The starting design was a nanobody modelled across two helices of a Roadblock/LAMTOR2 domain-containing protein from Candidatus Lokiarchaeota. CDR2 lay against the target's N-terminal helix and CDR3 along its C-terminal helix, with CDR1 and several framework residues completing the contact surface.

Target sequence: MSEEQLNFILKTLMNEVDGIQSVALVSREGLIVNSILEEDVSPMHIAAMSAIILSTCERVLLEFKKGELDVCIIQGTEGKFICMECGEDFILVCVLQEDARMDICFTKMRSTVVKVVELTEN

Starting nanobody: QVQLQESGGGLVQAGGSLRLSCAVSGIIFSDYSMYWYRQAPGKQRELVAIITTNGNTNYADSAKGRFTISRDNTKNTVYLQMDNLKPEDTAVYYCNALQDSDNYWGQGTQVTVSS

Predicted starting complex, target first:
């Protein structure tokens, strides 16, 4: 897996969406694979928390028979936290400013997932 | 039906130039980010250049300063100008269009750079 190619893909996402503060590709076990983080963001914390959030969201959907996970969104008063499945093994994570355009962010995150999956599974 | 058709590949001597084109039909071209990839024999396919819907560009390190991606939304065409070609640039070059999860690939065009 090319670290340069992954970083290029993540930088492109940050470049295309105003308001992304941090982006990470994380394993389902909660380990950083690649990231572009603000200085005060712990790689260990974002990775671990993202894995827990995604797993919990999957369990909720299963319990209430609402299908498979699409995206997890946490809306805070000062910003947003978004997790999206990235193939079978990874999670794409974005931390966003309060005023970031969510519709644009979802579209570009889905495109980013396509590119990461192409790189990691083929 | 979506079609991406690359052209402009061929044999060129080291130090030479080629301009690749990719004509796109069957989509609203201006909504898609456009990519050039390449794959050398025995190697993984690699991203070379991107041009976003806004016209912003980015390049792999191996392409910076030598390759230029551009687009013409009135002709539904993306271009890759390749200058100062090296034998290491020998590969099949692929055009790729992506919006959201709508992901389309061209068939590729061979570029061969002789020493």
């Amino acid at each position: 897996m090319s670290e340069e190619q992954l970083n290029f893909i993540l930088k492109t996402l940050m470049n295309e969406v105003d308001g992304i503060q941090s982006v990470a590709l994380v394993s389902r076990e909660g380990l950083i694979v690649n990231s572009i983080l603000e200085e005060d963001v712990s790689p260990m914390h974002i990775a671990a928390m993202s894995a827990i959030i995604l797993s919990t969201c999957e369990r909720v959907l299963l319990e209430f028979k609402k299908g498979e996970l699409d995206v997890c969104i946490i809306q805070g008063t000062e910003g947003k936290f978004i997790c999206m499945e990235c193939g079978e093994d990874f999670i794409l994570v974005c931390v966003l400013q309060e005023d970031a355009r969510m519709d644009i962010c979802f579209t570009k995150m889905r495109s980013t997932v396509v590119k990461v999956v192409e790189l990691t599974e083929n | 039906q979506v079609q991406l058709q690359e052209s402009g590949g061929g044999l060129v001597q080291a130090g030479g130039s080629l301009r690749l084109s990719c004509a796109v039909s069957g989509i609203i071209f201006s909504d898609y980010s456009m990519y050039w990839y390449r794959q050398a024999p025995g190697k993984q396919r690699e991203l070379v250049a991107i041009i976003t819907t806004n016209g912003n560009t980015n390049y792999a390190d191996s392409a910076k300063g030598r390759f230029t991606i551009s687009r013409d939304n009135t002709k539904n065409t993306v271009y890759l100008q390749m200058d100062n070609l090296k034998p290491e640039d020998t590969a099949v070059y692929y055009c790729n269009a992506l919006q959201d999860s709508d992901n389309y690939w061209g068939q590729g065009t061979q570029v061969t750079v002789s020493s």

Numbering runs sequentially along each chain and follows no antibody scheme. All structures and effects described here came from computation, with nothing measured by experiment. Each step put one mutation into the incumbent, meaning the best design up to that point.

The first step set T52Y against the starting design, and its predicted binding was far inferior. The nanobody's Thr52, in CDR2, had rested against the target's Glu16. With tyrosine there, the complex could not be modelled reliably. A large ring may simply not have fitted where the short threonine sat.

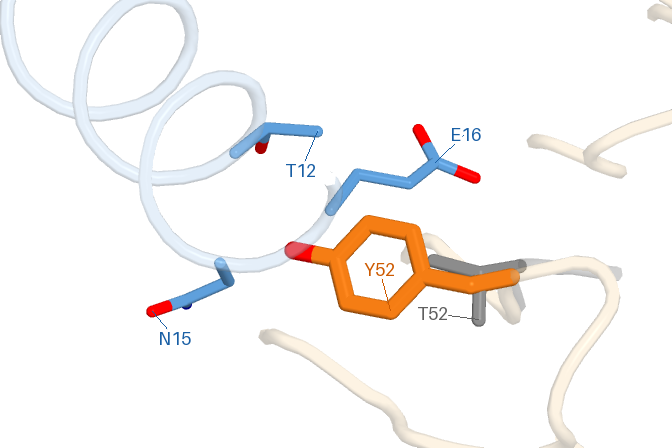
T52Y is shown near the target's Thr12, Asn15 and Glu16, with the old side chain in gray, the new one in orange and target residues in blue. Each close-up shows one of several predicted models, with close polar atoms joined by dashes; the discussion ignores those that don't recur across predictions.

Predicted affinity for the Y35L variant fell steeply. Tyr35 of CDR1 had lain against the target's Lys115, and the leucine version had no dependable binding geometry. Lysine has a long hydrocarbon stem that sits well on an aromatic face, but this mutation removed both ring and hydroxyl, so it could not separate their roles.

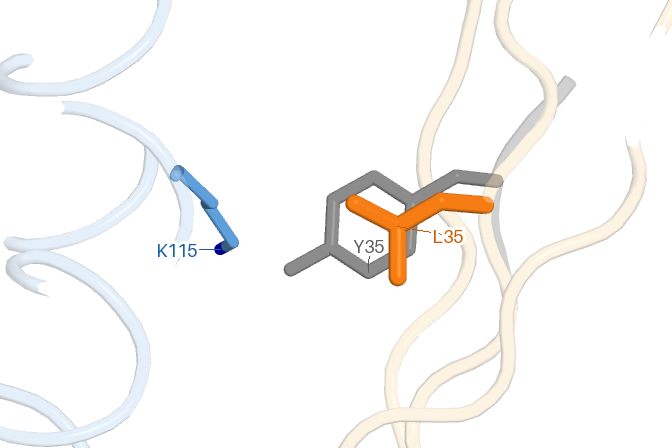
Y35L is shown beside the target's Lys115.

Applied to the incumbent, S33R was predicted to be binding-neutral. Ser33 of CDR1 had hydrogen-bonded to the target's Glu16. Arginine formed a salt bridge there, leaned on Thr12, and hydrogen-bonded to Thr112 and the backbone of Lys108, while the nanobody's Trp105 lost its packing against Glu118. The cost of pinning a flexible, positive side chain near a target lysine may have cancelled the added contacts.

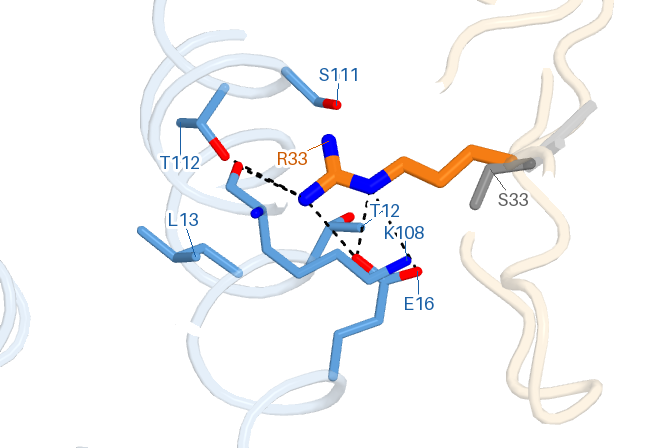
S33R is shown among the target's Thr12, Glu16, Lys108 and Thr112.

In terms of predicted binding, D100L was a major setback. Asp100 of CDR3 had fitted against the target's Thr107 and Arg110, salt-bridged to that arginine and made backbone-mediated hydrogen bonds with Ser111. Leucine is similar in size but has no charge or hydrogen-bonding groups on its side chain, which may be why no credible arrangement of the complex emerged.

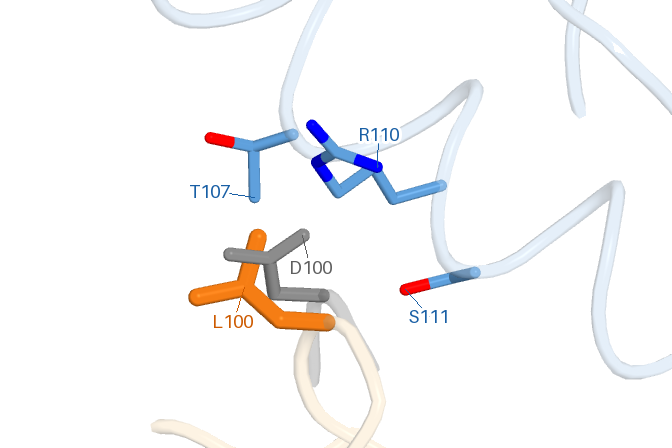
D100L is shown with the target's Thr107, Arg110 and Ser111.

The D100P variant was compared with the incumbent, and its modelled binding was also much weaker. Once more the nanobody could not be placed with confidence. Proline removed the carboxylate that had faced the target's Arg110, and it also restricts the backbone and lacks an amide hydrogen, so it could have upset the loop's approach to Ser111.

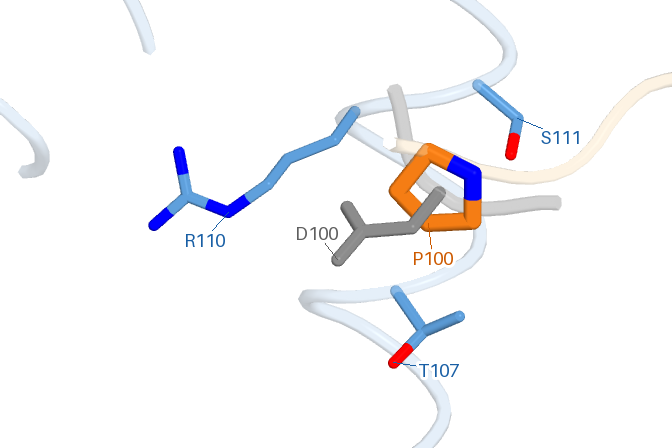
D100P is shown with the target's Thr107, Arg110 and Ser111.

Predicted affinity stayed about the same with I50G. Ile50 of CDR2 had covered the target's Phe8 and Thr12, whereas glycine only grazed Phe8. However, the nanobody's Tyr35 now reached both residues and its Leu47 met Ile9, although Trp105 lost its packing on Glu118. Neighbors apparently made up for the missing side chain, and the incumbent kept its isoleucine.

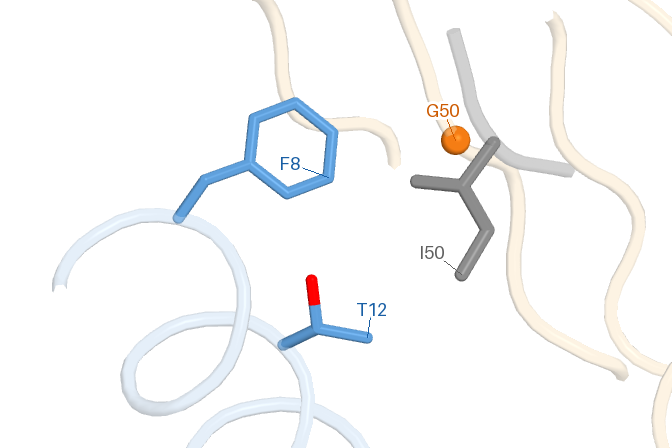
I50G is shown facing the target's Phe8 and Thr12.

In the model, Y35F strongly disfavored binding. Phenylalanine preserved the ring that had lain against the target's Lys115, yet the variant found no trustworthy position on the target. Together with the leucine result, this suggested that the nanobody needed the hydroxyl of Tyr35. No hydrogen bond from that group to the target had been seen, so the contacts left the reason open.

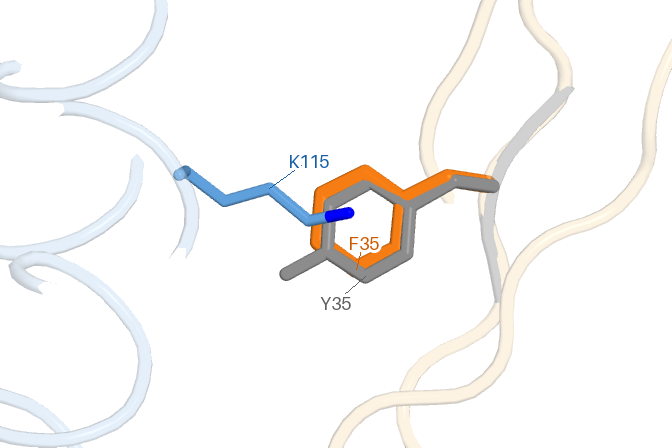
Y35F is shown by the target's Lys115, with the variant laid onto the earlier design's pose.

For predicted binding, S101T was an improvement over the incumbent and was carried forward. Ser101 of CDR3 had only brushed the target's Arg110 and Val114, while threonine settled against Val114. Its extra methyl group plausibly supplied a small hydrophobic contact without sacrificing the hydroxyl. Farther away, the framework's Gln44 gained a hydrogen bond to the backbone of the target's Asn122, which may also have helped.

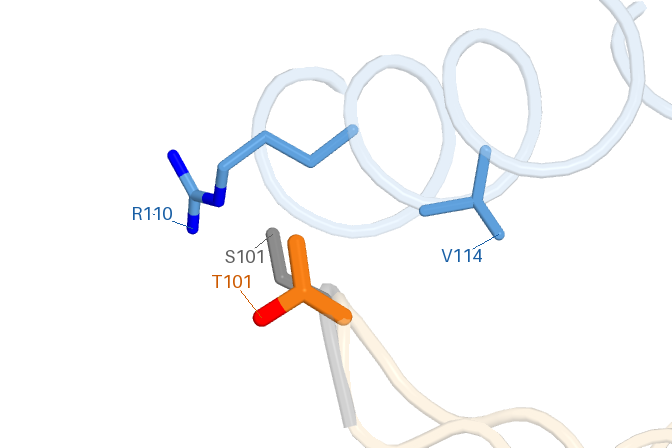
S101T is shown next to the target's Arg110 and Val114.

S33R was then set against this new incumbent, and its predicted binding was inferior. Arginine again replaced the serine's hydrogen bond to the target's Glu16 with a salt bridge and touched Thr12, but the earlier bonds to Lys108 and Thr112 did not appear. The nanobody's Asn56 gained a hydrogen bond to the backbone of Asn15, and Leu47 lost its backbone bond with Gln5. Evidently a salt bridge to Glu16 was not enough to make arginine worthwhile here.

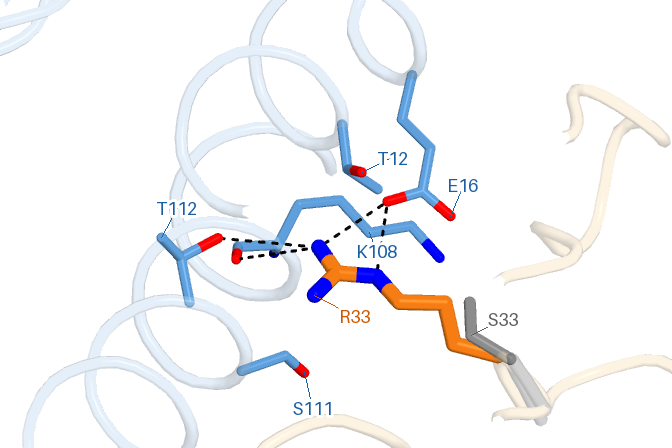
S33R is shown in the Thr101 background, near the target's Thr12, Glu16 and Lys108.

Expected affinity for the L98I variant was essentially unchanged. In CDR3, isoleucine sat against the same target residues as leucine, namely Ser111, Val114 and Lys115. Elsewhere the nanobody's Leu47 picked up Gln5 and Ile9, and Asn56 bonded to the backbone of Asn15, without net benefit. The site seemed to accept either branching pattern at this size, and leucine stayed.

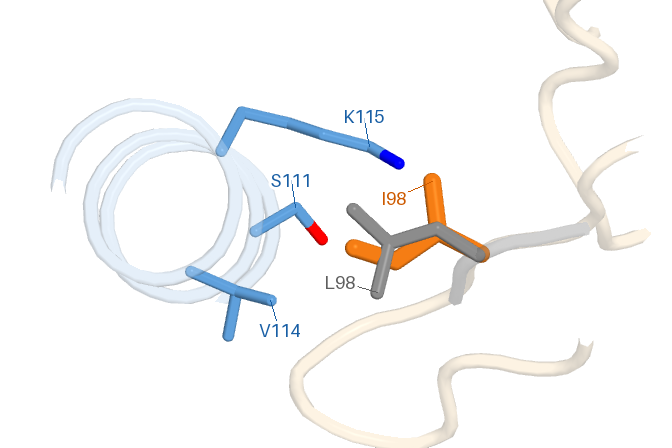
L98I is shown against the target's Ser111, Val114 and Lys115.

Applied to the incumbent, N58Y was predicted to favor binding, and it was kept. Asn58 of CDR2 had reached only the target's Phe8. Tyrosine stretched along the N-terminal helix over Phe8, Thr12, Asn15 and Glu16 and hydrogen-bonded to Glu16, as the nanobody's Asn56 now did too. Ser33 lost its own bond to Glu16, and Asp61 lost its contacts with Glu4. A broad ring with a polar tip apparently suited this partly hydrophobic, partly polar stretch well enough to outweigh those losses.

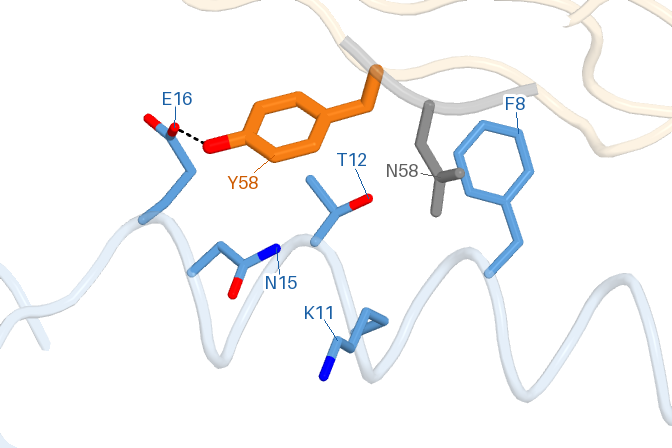
N58Y is shown along the target's Phe8, Thr12, Asn15 and Glu16.

In computed binding, L98F was a long way behind the incumbent. Leu98 had nestled among the target's Ser111, Val114 and Lys115, and with phenylalanine the complex no longer took a well-defined form. Since isoleucine had been tolerated, the likely problem was a rigid ring too large for the space between CDR3 and the helix.

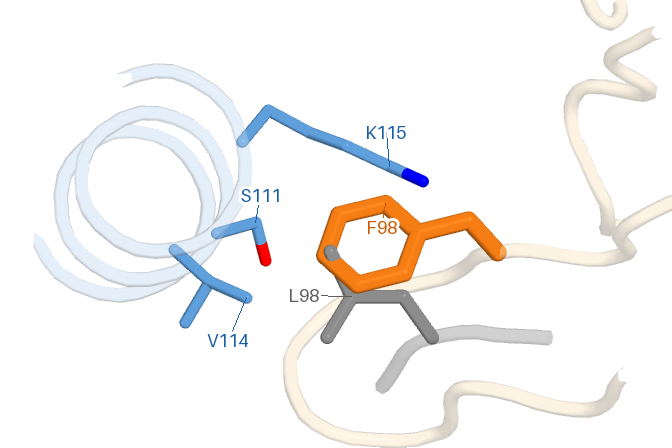
L98F is shown with the target's Ser111, Val114 and Lys115.

The S33D variant was compared with the incumbent, proved superior in predicted binding and took its place. By now the nanobody's Ser33 had let go of Glu16 and was making only faint contact with the target's Lys108. Aspartate formed a salt bridge with that lysine. This suggested that a short acid suited the position, consistent with arginine's failure to help in either earlier background.

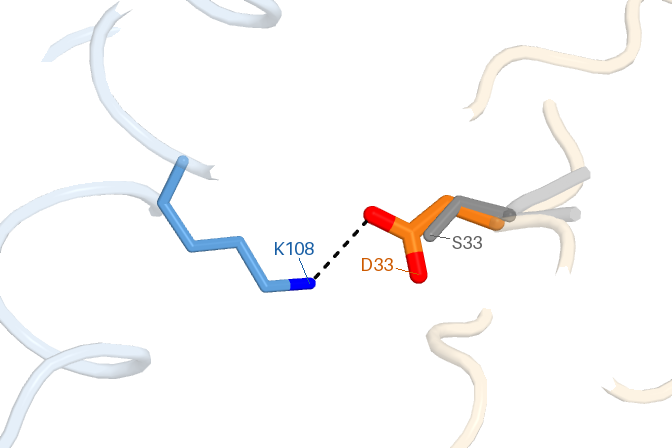
S33D is shown opposite the target's Lys108.

Predicted affinity held steady with Q99Y. Gln99 of CDR3 had hardly reached the target's Ser111, whereas tyrosine lay against Thr107, and the nanobody's Thr101 added contact with Arg110. These contacts may have been too peripheral to matter, and glutamine was retained.

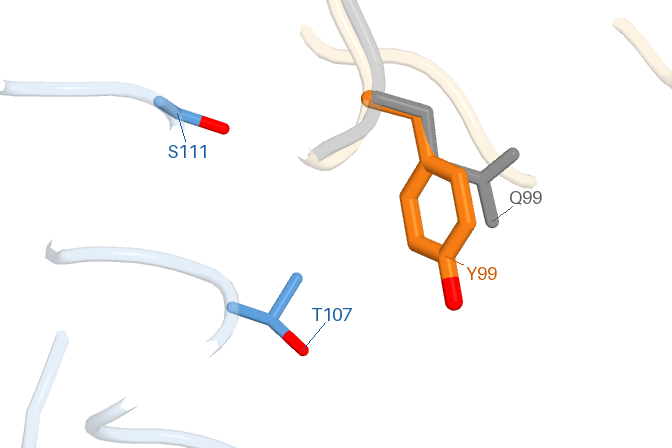
Q99Y is shown near the target's Thr107 and Ser111.

Made in the incumbent, Y58F disfavored binding in the model. Phenylalanine still covered the target's Phe8, Thr12, Asn15 and Glu16, but could not hydrogen-bond to Glu16. With the packing partners unchanged, this was good evidence that the hydroxyl contributed to the value of the nanobody's Tyr58.

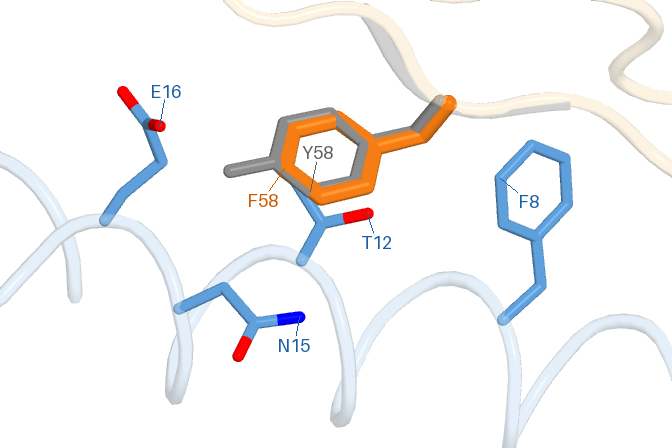
Y58F is shown along the target's Phe8, Thr12, Asn15 and Glu16.

In terms of predicted binding, N56R was neither a gain nor a loss, so it was not adopted. Asn56 of CDR2 had hydrogen-bonded to the target's Glu16, while arginine made a salt bridge there and bonded to the backbone of Asn15. A charge pair must pay for displacing water, and this one may have offered little beyond the neutral bond it replaced.

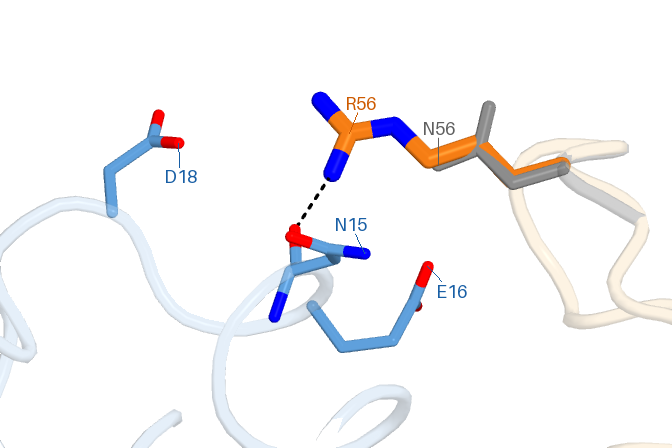
N56R is shown near the target's Asn15, Glu16 and Asp18.

Set against the incumbent, the D33L variant was predicted to bind far more weakly. The nanobody's Asp33 had been salt-bridged to the target's Lys108, and leucine merely skimmed Lys108 and Ser111. The mutation thus seemed to give up a useful charge pair and put a hydrophobic group in polar surroundings, with almost no packing in return.

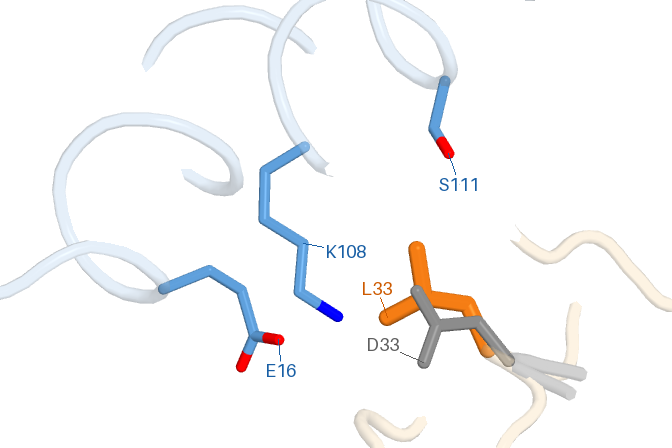
D33L is shown with the target's Glu16, Lys108 and Ser111.

Predicted affinity for the D100W variant went down. In this incumbent, Asp100 no longer showed its salt bridge to the target's Arg110, but it still touched Thr107 and Arg110 and hydrogen-bonded with Ser111. Tryptophan extended the packing to Phe106 and lost the Ser111 bonds. The nanobody's Thr101 and Asn103 also came off Val114, and Tyr37 stopped packing against Lys115, suggesting that the bulky ring disturbed the fit along the helix.

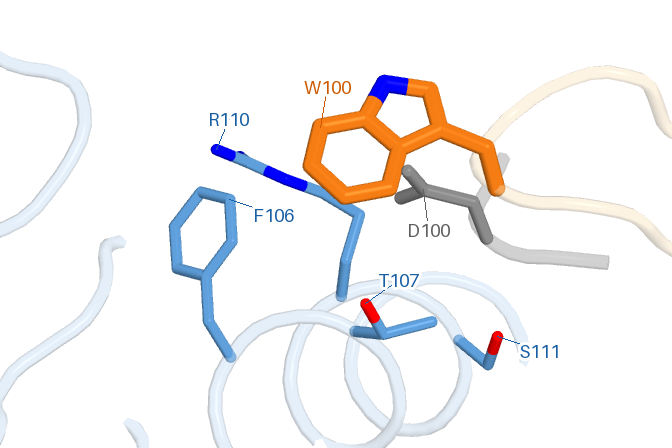
D100W is shown with the target's Phe106, Thr107, Arg110 and Ser111.

Applied to the incumbent, N103K was predicted to disfavor binding. Asn103 of CDR3 had rested on the target's Val114 and hydrogen-bonded to Glu118. Lysine kept the Val114 contact and formed a salt bridge with Glu118, but the framework's Tyr37 and Trp105 lost their packing against Lys115 and Glu118, respectively. The longer side chain may have cost its neighbors more than the charge pair returned.

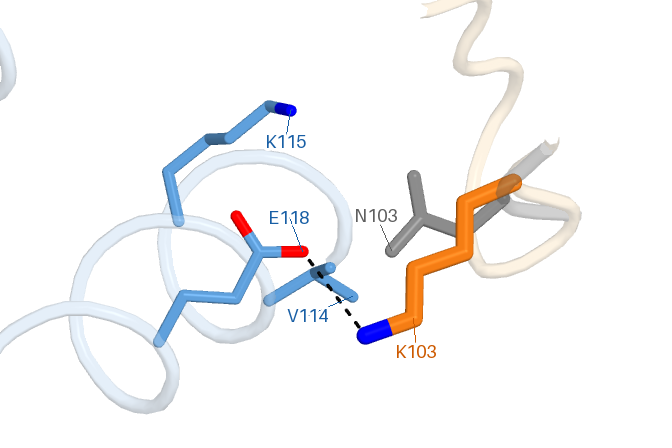
N103K is shown near the target's Val114, Lys115 and Glu118.

The best design overall was therefore S33D+N58Y+S101T. It was predicted to bind far better than the starting nanobody, and its interface was modelled with confidence.

Final nanobody: QVQLQESGGGLVQAGGSLRLSCAVSGIIFSDYDMYWYRQAPGKQRELVAIITTNGNTYYADSAKGRFTISRDNTKNTVYLQMDNLKPEDTAVYYCNALQDTDNYWGQGTQVTVSS

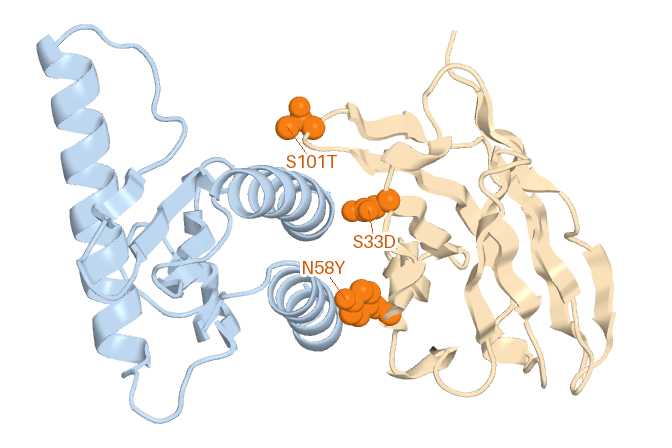
The whole final complex is shown with the target in pale blue, the nanobody in pale orange and the side chains changed by S33D+N58Y+S101T as orange spheres.

Taken together, the predictions favored a binder that spanned both helices with closely sized side chains. On the target's N-terminal helix, they favored tyrosine at nanobody position 58, its ring covering Phe8 through Glu16 and its hydroxyl bonding to Glu16. The small Thr52 was much preferred to tyrosine, while positions 50 and 56 tolerated the changes tried.

On the C-terminal helix, they favored a short acid at nanobody position 33 for the target's Lys108, tyrosine at 35 against Lys115, and leucine or isoleucine at 98 between Ser111, Val114 and Lys115. In the rest of CDR3, they favored aspartate at 100 with its backbone bonded to Ser111, threonine at 101 against Val114, and asparagine at 103 for Glu118. The nanobody's Tyr37, Leu47, Asn96 and Trp105 also contacted the target, but were never varied.

The changes to avoid, on these predictions, were removing either tyrosine hydroxyl at 35 or 58, putting large rings at 52, 98 or 100, replacing either aspartate with a hydrophobic residue, and putting proline at 100. Long basic side chains reached the target's Glu16 or Glu118 and formed salt bridges, but none improved predicted binding.